# A minibinder against a bacterial CoA-binding domain-containing protein

The target was a bacterial CoA-binding domain-containing protein, possibly a single domain of it, with the sequence: MDLKEIMNYKTYVVLGSTDNEEKYAYKIKKTLLENDCLAVGVPKDYQSIDEVPFEIDVLDFCINPKFGLELLKNSTKNIKAAVFQPGAENQDIENILKEKNIPFIKGCLLVGCSLYGKK

The starting design was an 87-residue minibinder: SEKEEKFERFREKIFDLMRDFYRFYDYDDEEENGKGEFTEEKMSKITREMLNRVLEAADFFEDKEQLLEILAMADNFFDFLREALKR

Predicted structure:
């Protein structure tokens, strides 16, 4: 699974400060929306992953791994794939994803949108 | 293939290079940024290393999709570097 395959998915949850214009997570959510994807932020648009009211194709980790781990540990939502933005990766998170049979990559969704996005 | 594996290793080098930068400047909110300093020395080192990876992009010039991905990664890093320098 690579960044090109990830960009075929439609629904995205971005873990991070998606409401702060200076933050990476904000830029990711905005860029996903501009590329005809459904994207919401956690904990900013919804307080938890399980409160997201639609099926989650991609869970994007764009948050301090300490908080990303906490959000994932408390979730029972079905998730088709995960992506780690630079610095958001963590072995404990990866172990949980493996236990849940969720495939994951390290990749930049801004790059994915730039190369493979729909306008 | 060997080409795809070479590209993936190179891509991972670039991704890992950005790791500490994003962790300290972007993923910590102001209340959580107590782990350390992202000094000018570290920023200069990461910038130099990113420039070296861009120079090595010539190894992928025959595969336009791979080269475009490397260039996009570098563009994003330098955009965030400029924003970090304003802080």
């Amino acid at each position: 699974m690579d960044l090109k395959e990830i960009m075929n998915y439609k629904t995205y949850v971005v873990l991070g400060s998606t409401d702060n214009e200076e933050k990476y997570a904000y830029k990711i959510k905005k860029t996903l929306l501009e590329n005809d994807c459904l994207a919401v932020g956690v904990p900013k648009d919804y307080q938890s992953i399980d409160e997201v009211p639609f099926e989650i194709d991609v869970l994007d980790f764009c948050i301090n791994p300490k908080f990303g781990l906490e959000l994932l540990k408390n979730s029972t939502k079905n998730i088709k794939a995960a992506v780690f933005q630079p610095g958001a990766e963590n072995q404990d998170i990866e172990n949980i994803l493996k236990e849940k049979n969720i495939p994951f990559i390290k990749g930049c969704l801004l790059v994915g949108c730039s190369l493979y996005g729909k306008k | 293939s060997e080409k795809e594996e070479k590209f993936e290793r190179f891509r991972e080098k670039i991704f890992d290079l950005m790791r500490d930068f994003y962790r300290f400047y972007d993923y910590d909110d102001e209340e959580e940024n107590g782990k350390g300093e992202f000094t000018e020395e570290k920023m200069s080192k990461i910038t130099r290393e990113m420039l070296n990876r861009v120079l090595e992009a010539a190894d992928f010039f025959e595969d336009k999709e791979q080269l475009l991905e490397i260039l996009a990664m570098a563009d994003n890093f330098f955009d965030f570097l400029r924003e970090a320098l304003k802080r």

In the starting complex, binder helix 1 and the loop after it lay against the target loops around Q85–E89 and C62–N64, also reaching target K23, Y24 and the strand at K106 and G107. Binder helix 3 met the target's helical residues L110, V111, L115 and Y116. All structures and binding effects here were computed, and experiments might show otherwise.

Each candidate was compared with the running best, initially the starting design, and only substitutions that improved on it were carried forward.

## Helix 1 and the adjoining loop

R11E, in binder helix 1, was predicted to be harmful. R11 had formed a hydrogen bond to the backbone of target K106, whereas glutamate made no steady contact. A shorter, acidic side chain cannot replace arginine as a donor, which probably explained the loss. Binder A72 also lost its contact with target V111.

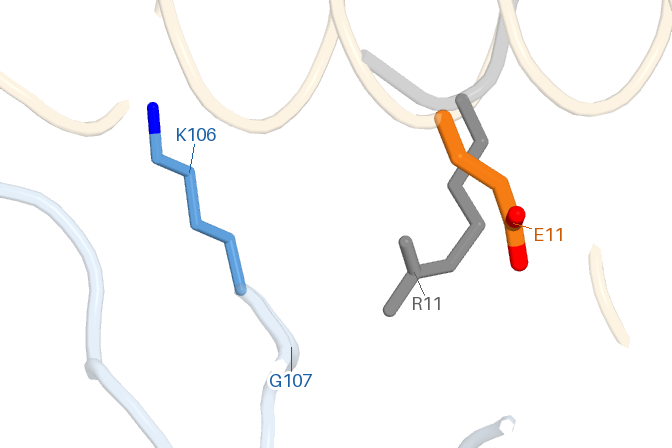
Binder R11E beside target K106 and G107, with the old side chain in gray, the new one in orange and target residues in blue. Throughout, dashed lines are the polar contacts of just the one model drawn; the text follows the consensus of the predictions, so the two can differ.

Further along helix 1, Y22F was predicted to be harmless but brought no gain. Both rings rested against target Y24 and P86, suggesting that the hydroxyl added little. New polar links from binder N76 to target Y24 and from binder R87 to target E22 made no evident difference.

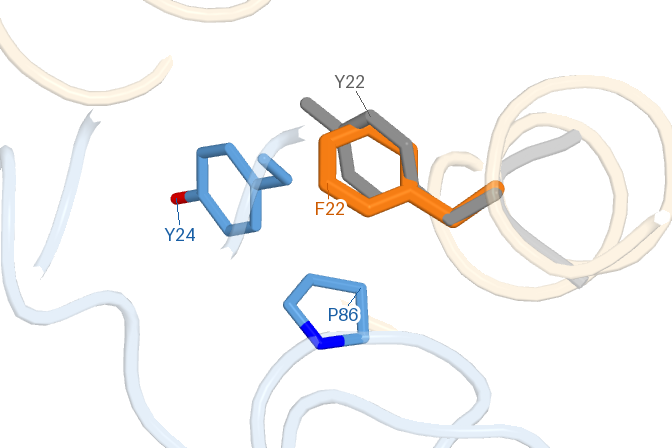
Binder Y22F with target Y24 and P86.

Y27F, in the loop after helix 1, was expected neither to help nor to hurt. Phenylalanine stayed against target C62, I63, G87 and A88, but gave up the contact with N64 and the hydrogen bond to the P86 backbone. The ring's packing apparently mattered more than that bond.

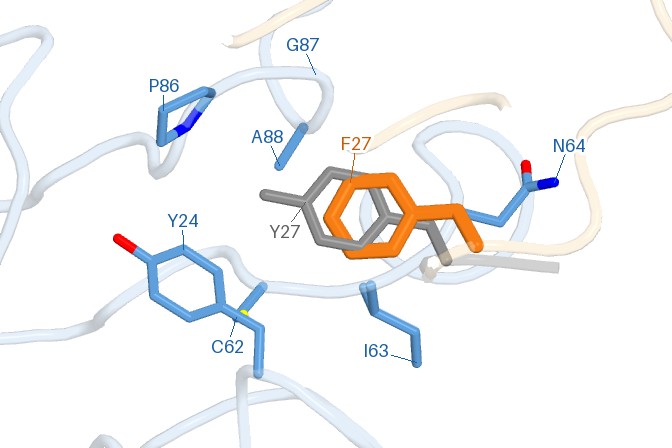
Binder Y27F among target Y24, C62–N64 and P86–A88.

## Helix 3 at target L110 and V111

The helix 3 substitution N76Y was predicted to be neutral. Asparagine had touched target L110, and the larger tyrosine reached V111 as well. An aromatic ring is chemically suited to these nonpolar residues, yet the wider coverage gave no advantage.

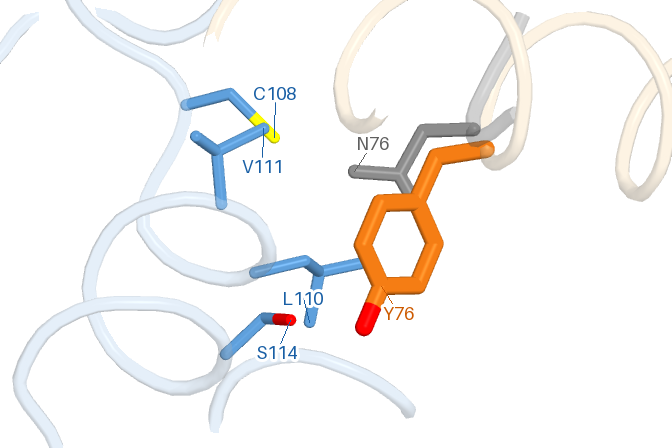
Binder N76Y near target C108, L110, V111 and S114.

One helical turn away, A72S left predicted binding about the same. Serine sat against target V111 as alanine had, and binder N76 gained a hydrogen bond to target Y24. The position seemed to tolerate a small side chain with or without a hydroxyl.

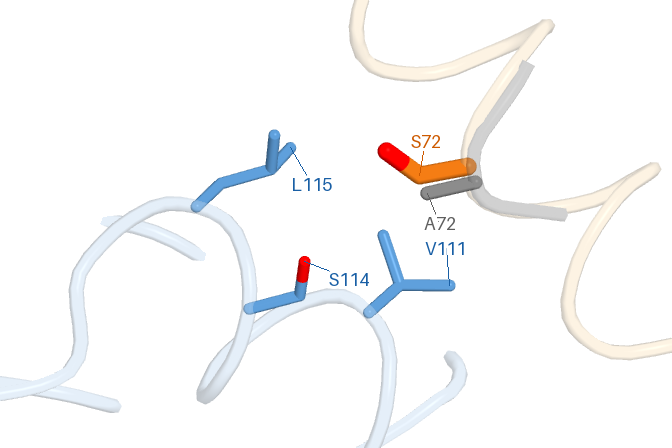
Binder A72S facing target V111, S114 and L115.

## The end of helix 1 and the loop beyond

D26F, at the end of helix 1, was predicted to be helpful and became the running best. Aspartate had lain against target K23 and Y24, with hydrogen bonds to both. Phenylalanine packed against Y24 and shared a backbone-to-backbone hydrogen bond with it, and the target's ring plausibly suited an aromatic neighbor better than a carboxylate.

New polar contacts may also have contributed: the binder Y27 backbone bonded to target K23, binder D28 bonded to target S17, and binder E83 formed a salt bridge with target K27. Meanwhile, binder Y27 and N76 lost touch with target N64 and L110, respectively.

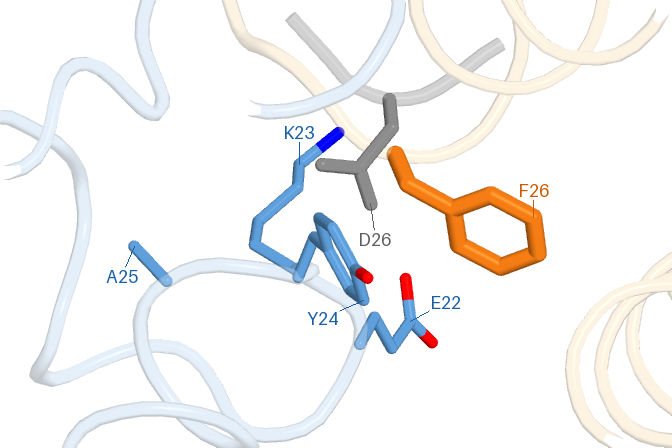
Binder D26F alongside target E22, K23, Y24 and A25.

In the binder loop, D29A was predicted to be harmless, without improving on the running best. Aspartate had touched target N64, while alanine found no lasting partner. Contacts shifted around binder R23, F26 and Y27 as well, but the acidic side chain appeared dispensable.

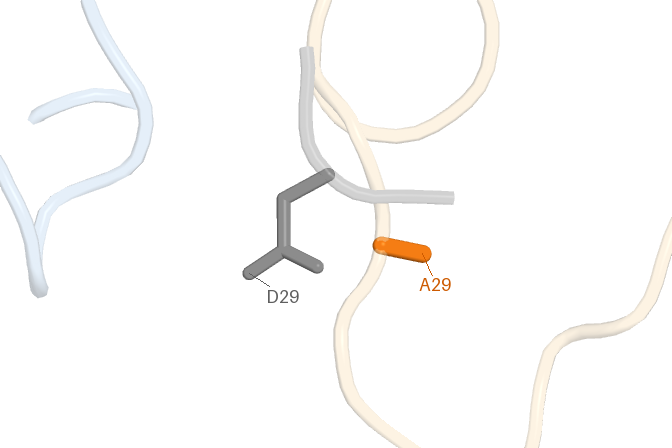
Binder D29A, with the old binder overlaid on the new pose and no target residue near enough to draw.

## Helix 3 at target K4, Y116 and V111

The charge reversal E65K in helix 3 was expected to hurt. In the running best, glutamate formed a salt bridge with target K4 and a hydrogen bond to target Y116. Lysine lost both and placed a positive charge near K4, so attraction probably gave way to repulsion. Binder R19 also came close to the similarly charged target K106.

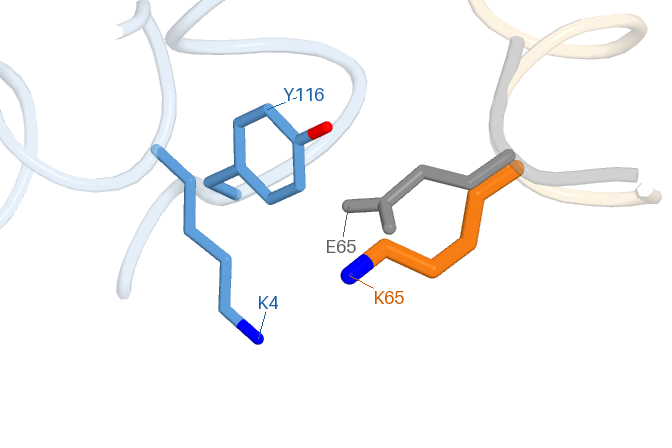
Binder E65K with target K4 and Y116.

M73L, also in helix 3, was expected to make little difference. Leucine preserved methionine's contact with target V111, consistent with either hydrophobic side chain serving there. Elsewhere, binder E30 reached target F67, while binder F15 and R19 lost contact with target Q85 and E89, respectively.

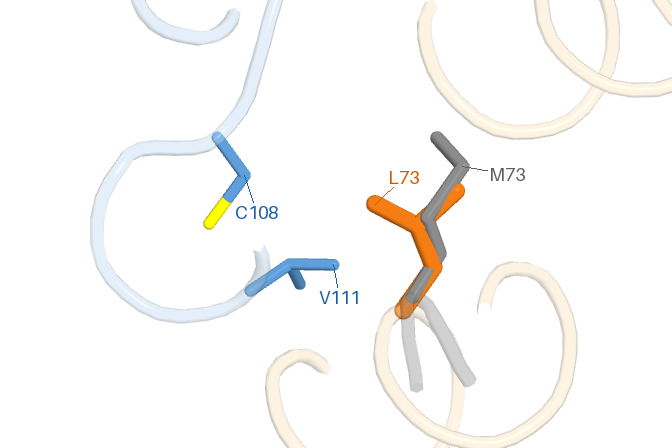
Binder M73L next to target C108 and V111.

## Helix 1 and its loop across target P86 and N64–F67

F15V, in helix 1, was predicted to be harmful. Phenylalanine had spanned target Q85 and P86 in the loop and K106 and G107 in the strand. Valine reached only P86 and was probably too small to cover this surface. Binder R19 also lost contact with target E89.

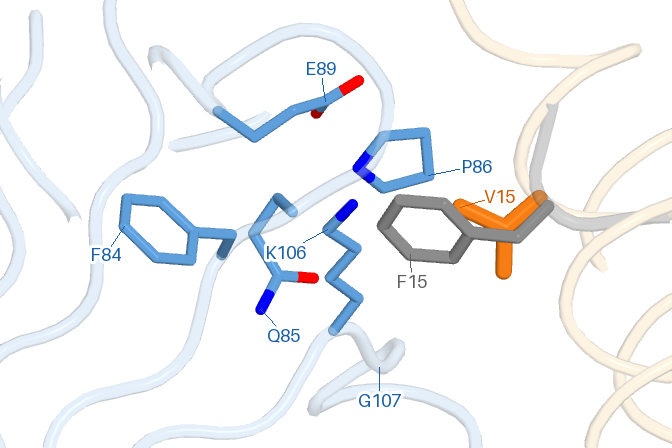
Binder F15V against target F84–P86, E89, K106 and G107.

The loop substitution E32K was predicted to be neutral. It removed a salt bridge with target K66, and the lysine made no steady contact, while the hydrogen bonds around binder F26 and Y27 rearranged. A flexible loop may have let the new charge keep clear of the target, unlike the lysine at binder position 65.

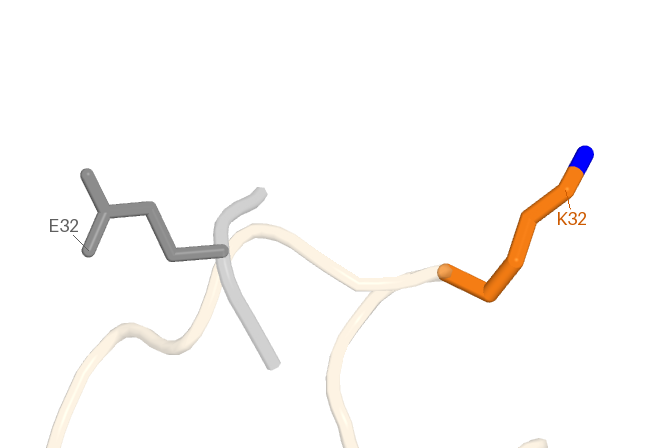
Binder E32K, with the earlier binder superimposed on the new pose and no target residue within drawing range.

M18Q, in helix 1, was expected to help, making D26F+M18Q the running best. Methionine had packed against target P86, which glutamine only grazed, so the local contact did not explain the gain. Changes elsewhere might have: binder D16 formed a salt bridge with target K106, and binder F26 and Y27 met target K23 and N64, respectively. However, those two binder residues each lost a backbone hydrogen bond, and binder R19 parted from target E89.

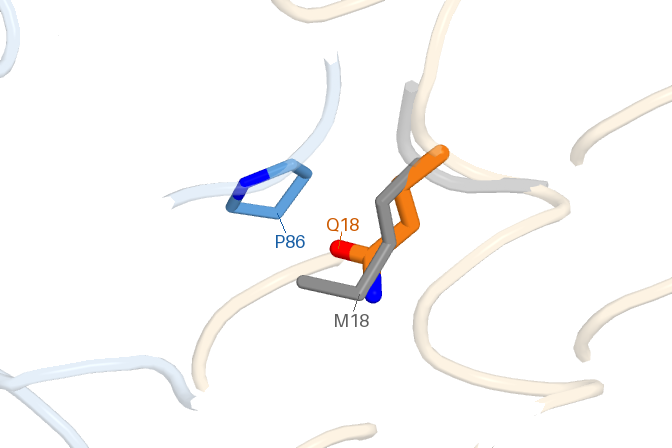
Binder M18Q beside target P86.

Enlarging the ring at binder position 15 with F15W was predicted to be harmful. Tryptophan kept all of phenylalanine's partners, added target F84 and formed a hydrogen bond to target E89. However, binder D16 lost its salt bridge with target K106, and binder Y27 no longer packed against target P86. The extra bulk may have disturbed neighboring interactions enough to outweigh the added contacts.

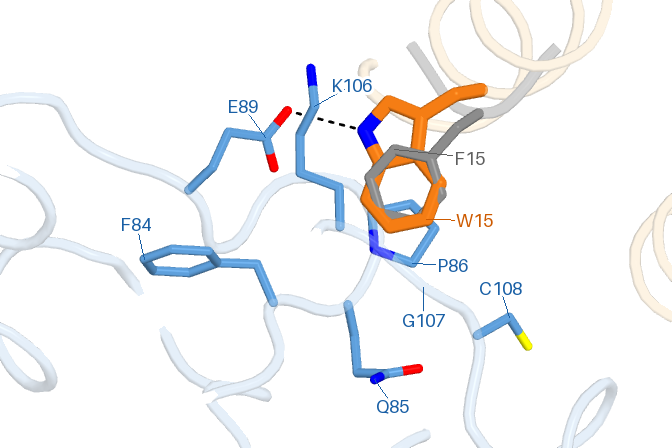
Binder F15W among target F84–P86, E89 and K106–C108.

The helix 1 candidate Y22H was expected to be harmless, though no better. Histidine held the same contacts with target Y24 and P86, while binder F26 and Y27 exchanged some of theirs. Together with Y22F, this suggested that several kinds of flat ring could fill the position.

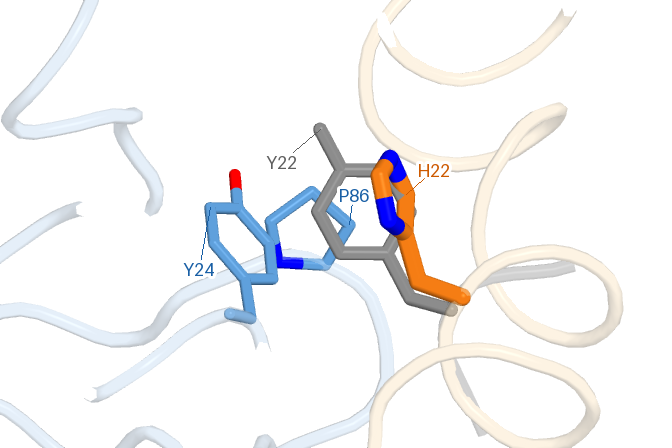
Binder Y22H with target Y24 and P86.

D29G, in the binder loop, was predicted to be helpful, and D26F+M18Q+D29G became the running best. Aspartate had by then been hydrogen-bonded to target N64, whereas glycine merely brushed target F67. The new contacts centered on target Y24, which gained a backbone hydrogen bond with binder F26, packing from binder Y27 and a hydrogen bond from binder N76. F26 lost its contact with target K23.

Because alanine had been neutral here, glycine's backbone freedom was a likelier cause than removal of the charge. That inference was tentative, since D29A had been tested before M18Q was present.

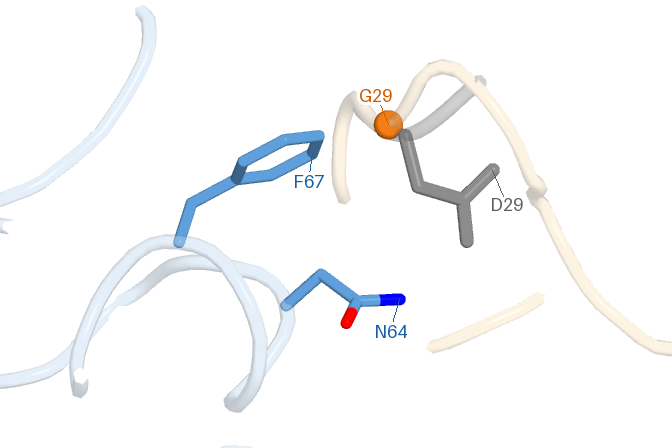
Binder D29G near target N64 and F67.

Back in helix 1, F15D was expected to hurt severely. Aspartate lost all of the ring's packing against target Q85, P86, K106 and G107, and brought a negative charge close to target E89. Lost packing combined with repulsion would account for a larger penalty than valine incurred. The salt bridge from binder D16 to target K106 also broke, although one formed between binder R19 and target E89.

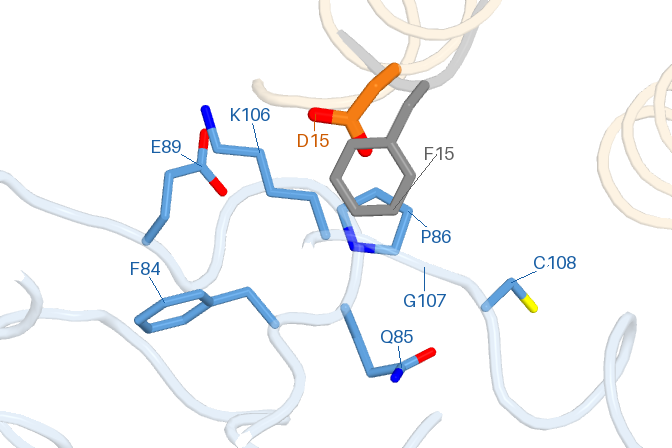
Binder F15D facing target F84–P86, E89 and K106–C108.

F15W, retested with D29G in place, was again predicted to be harmful. Tryptophan once more added contacts with target F84 and E89, and binder E12 and R19 gained salt bridges with target K106 and E89, respectively. Yet binder D16 again lost its bridge to K106, and binder R23 lost its hydrogen bond to the target G87 backbone. With valine, aspartate and tryptophan all faring worse, the site appeared to prefer phenylalanine's size and shape.

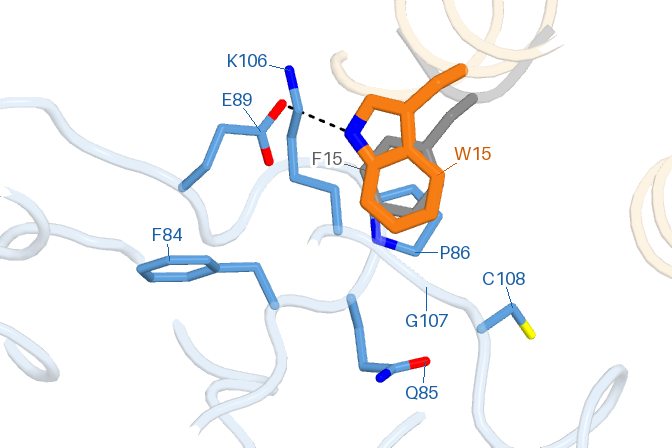
Binder F15W with target F84–P86, E89 and K106–C108 drawn around it.

## The whole interface

The overall best design carried M18Q+D26F+D29G: SEKEEKFERFREKIFDLQRDFYRFYFYDGEEENGKGEFTEEKMSKITREMLNRVLEAADFFEDKEQLLEILAMADNFFDFLREALKR

It was predicted to be a far better binder than the starting design, and its interface was modelled with confidence.

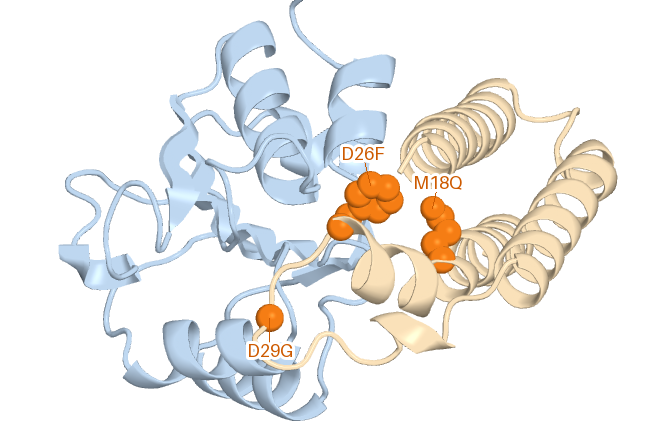
The whole final complex, with the target in pale blue, the binder in pale orange and the substituted positions M18Q, D26F and D29G as orange spheres.

The predictions favored a row of aromatic side chains along helix 1 and its loop. Binder position 15 did best with phenylalanine spanning target Q85, P86, K106 and G107, and position 26 preferred phenylalanine to aspartate against target Y24. Binder position 22 accepted tyrosine, phenylalanine or histidine, and position 27 tyrosine or phenylalanine. Glutamine at 18 and glycine at 29 were favored despite making little direct contact.

The predictions also favored two charged anchors: binder R11 donating a hydrogen bond to the target K106 backbone, and binder E65 pairing with target K4. Binder positions 72, 73 and 76 covered the target's nonpolar L110, V111 and L115 and tolerated the substitutions tried. The changes to avoid were charge reversal at binder position 11 or 65 and a smaller, bulkier or, above all, acidic side chain at position 15.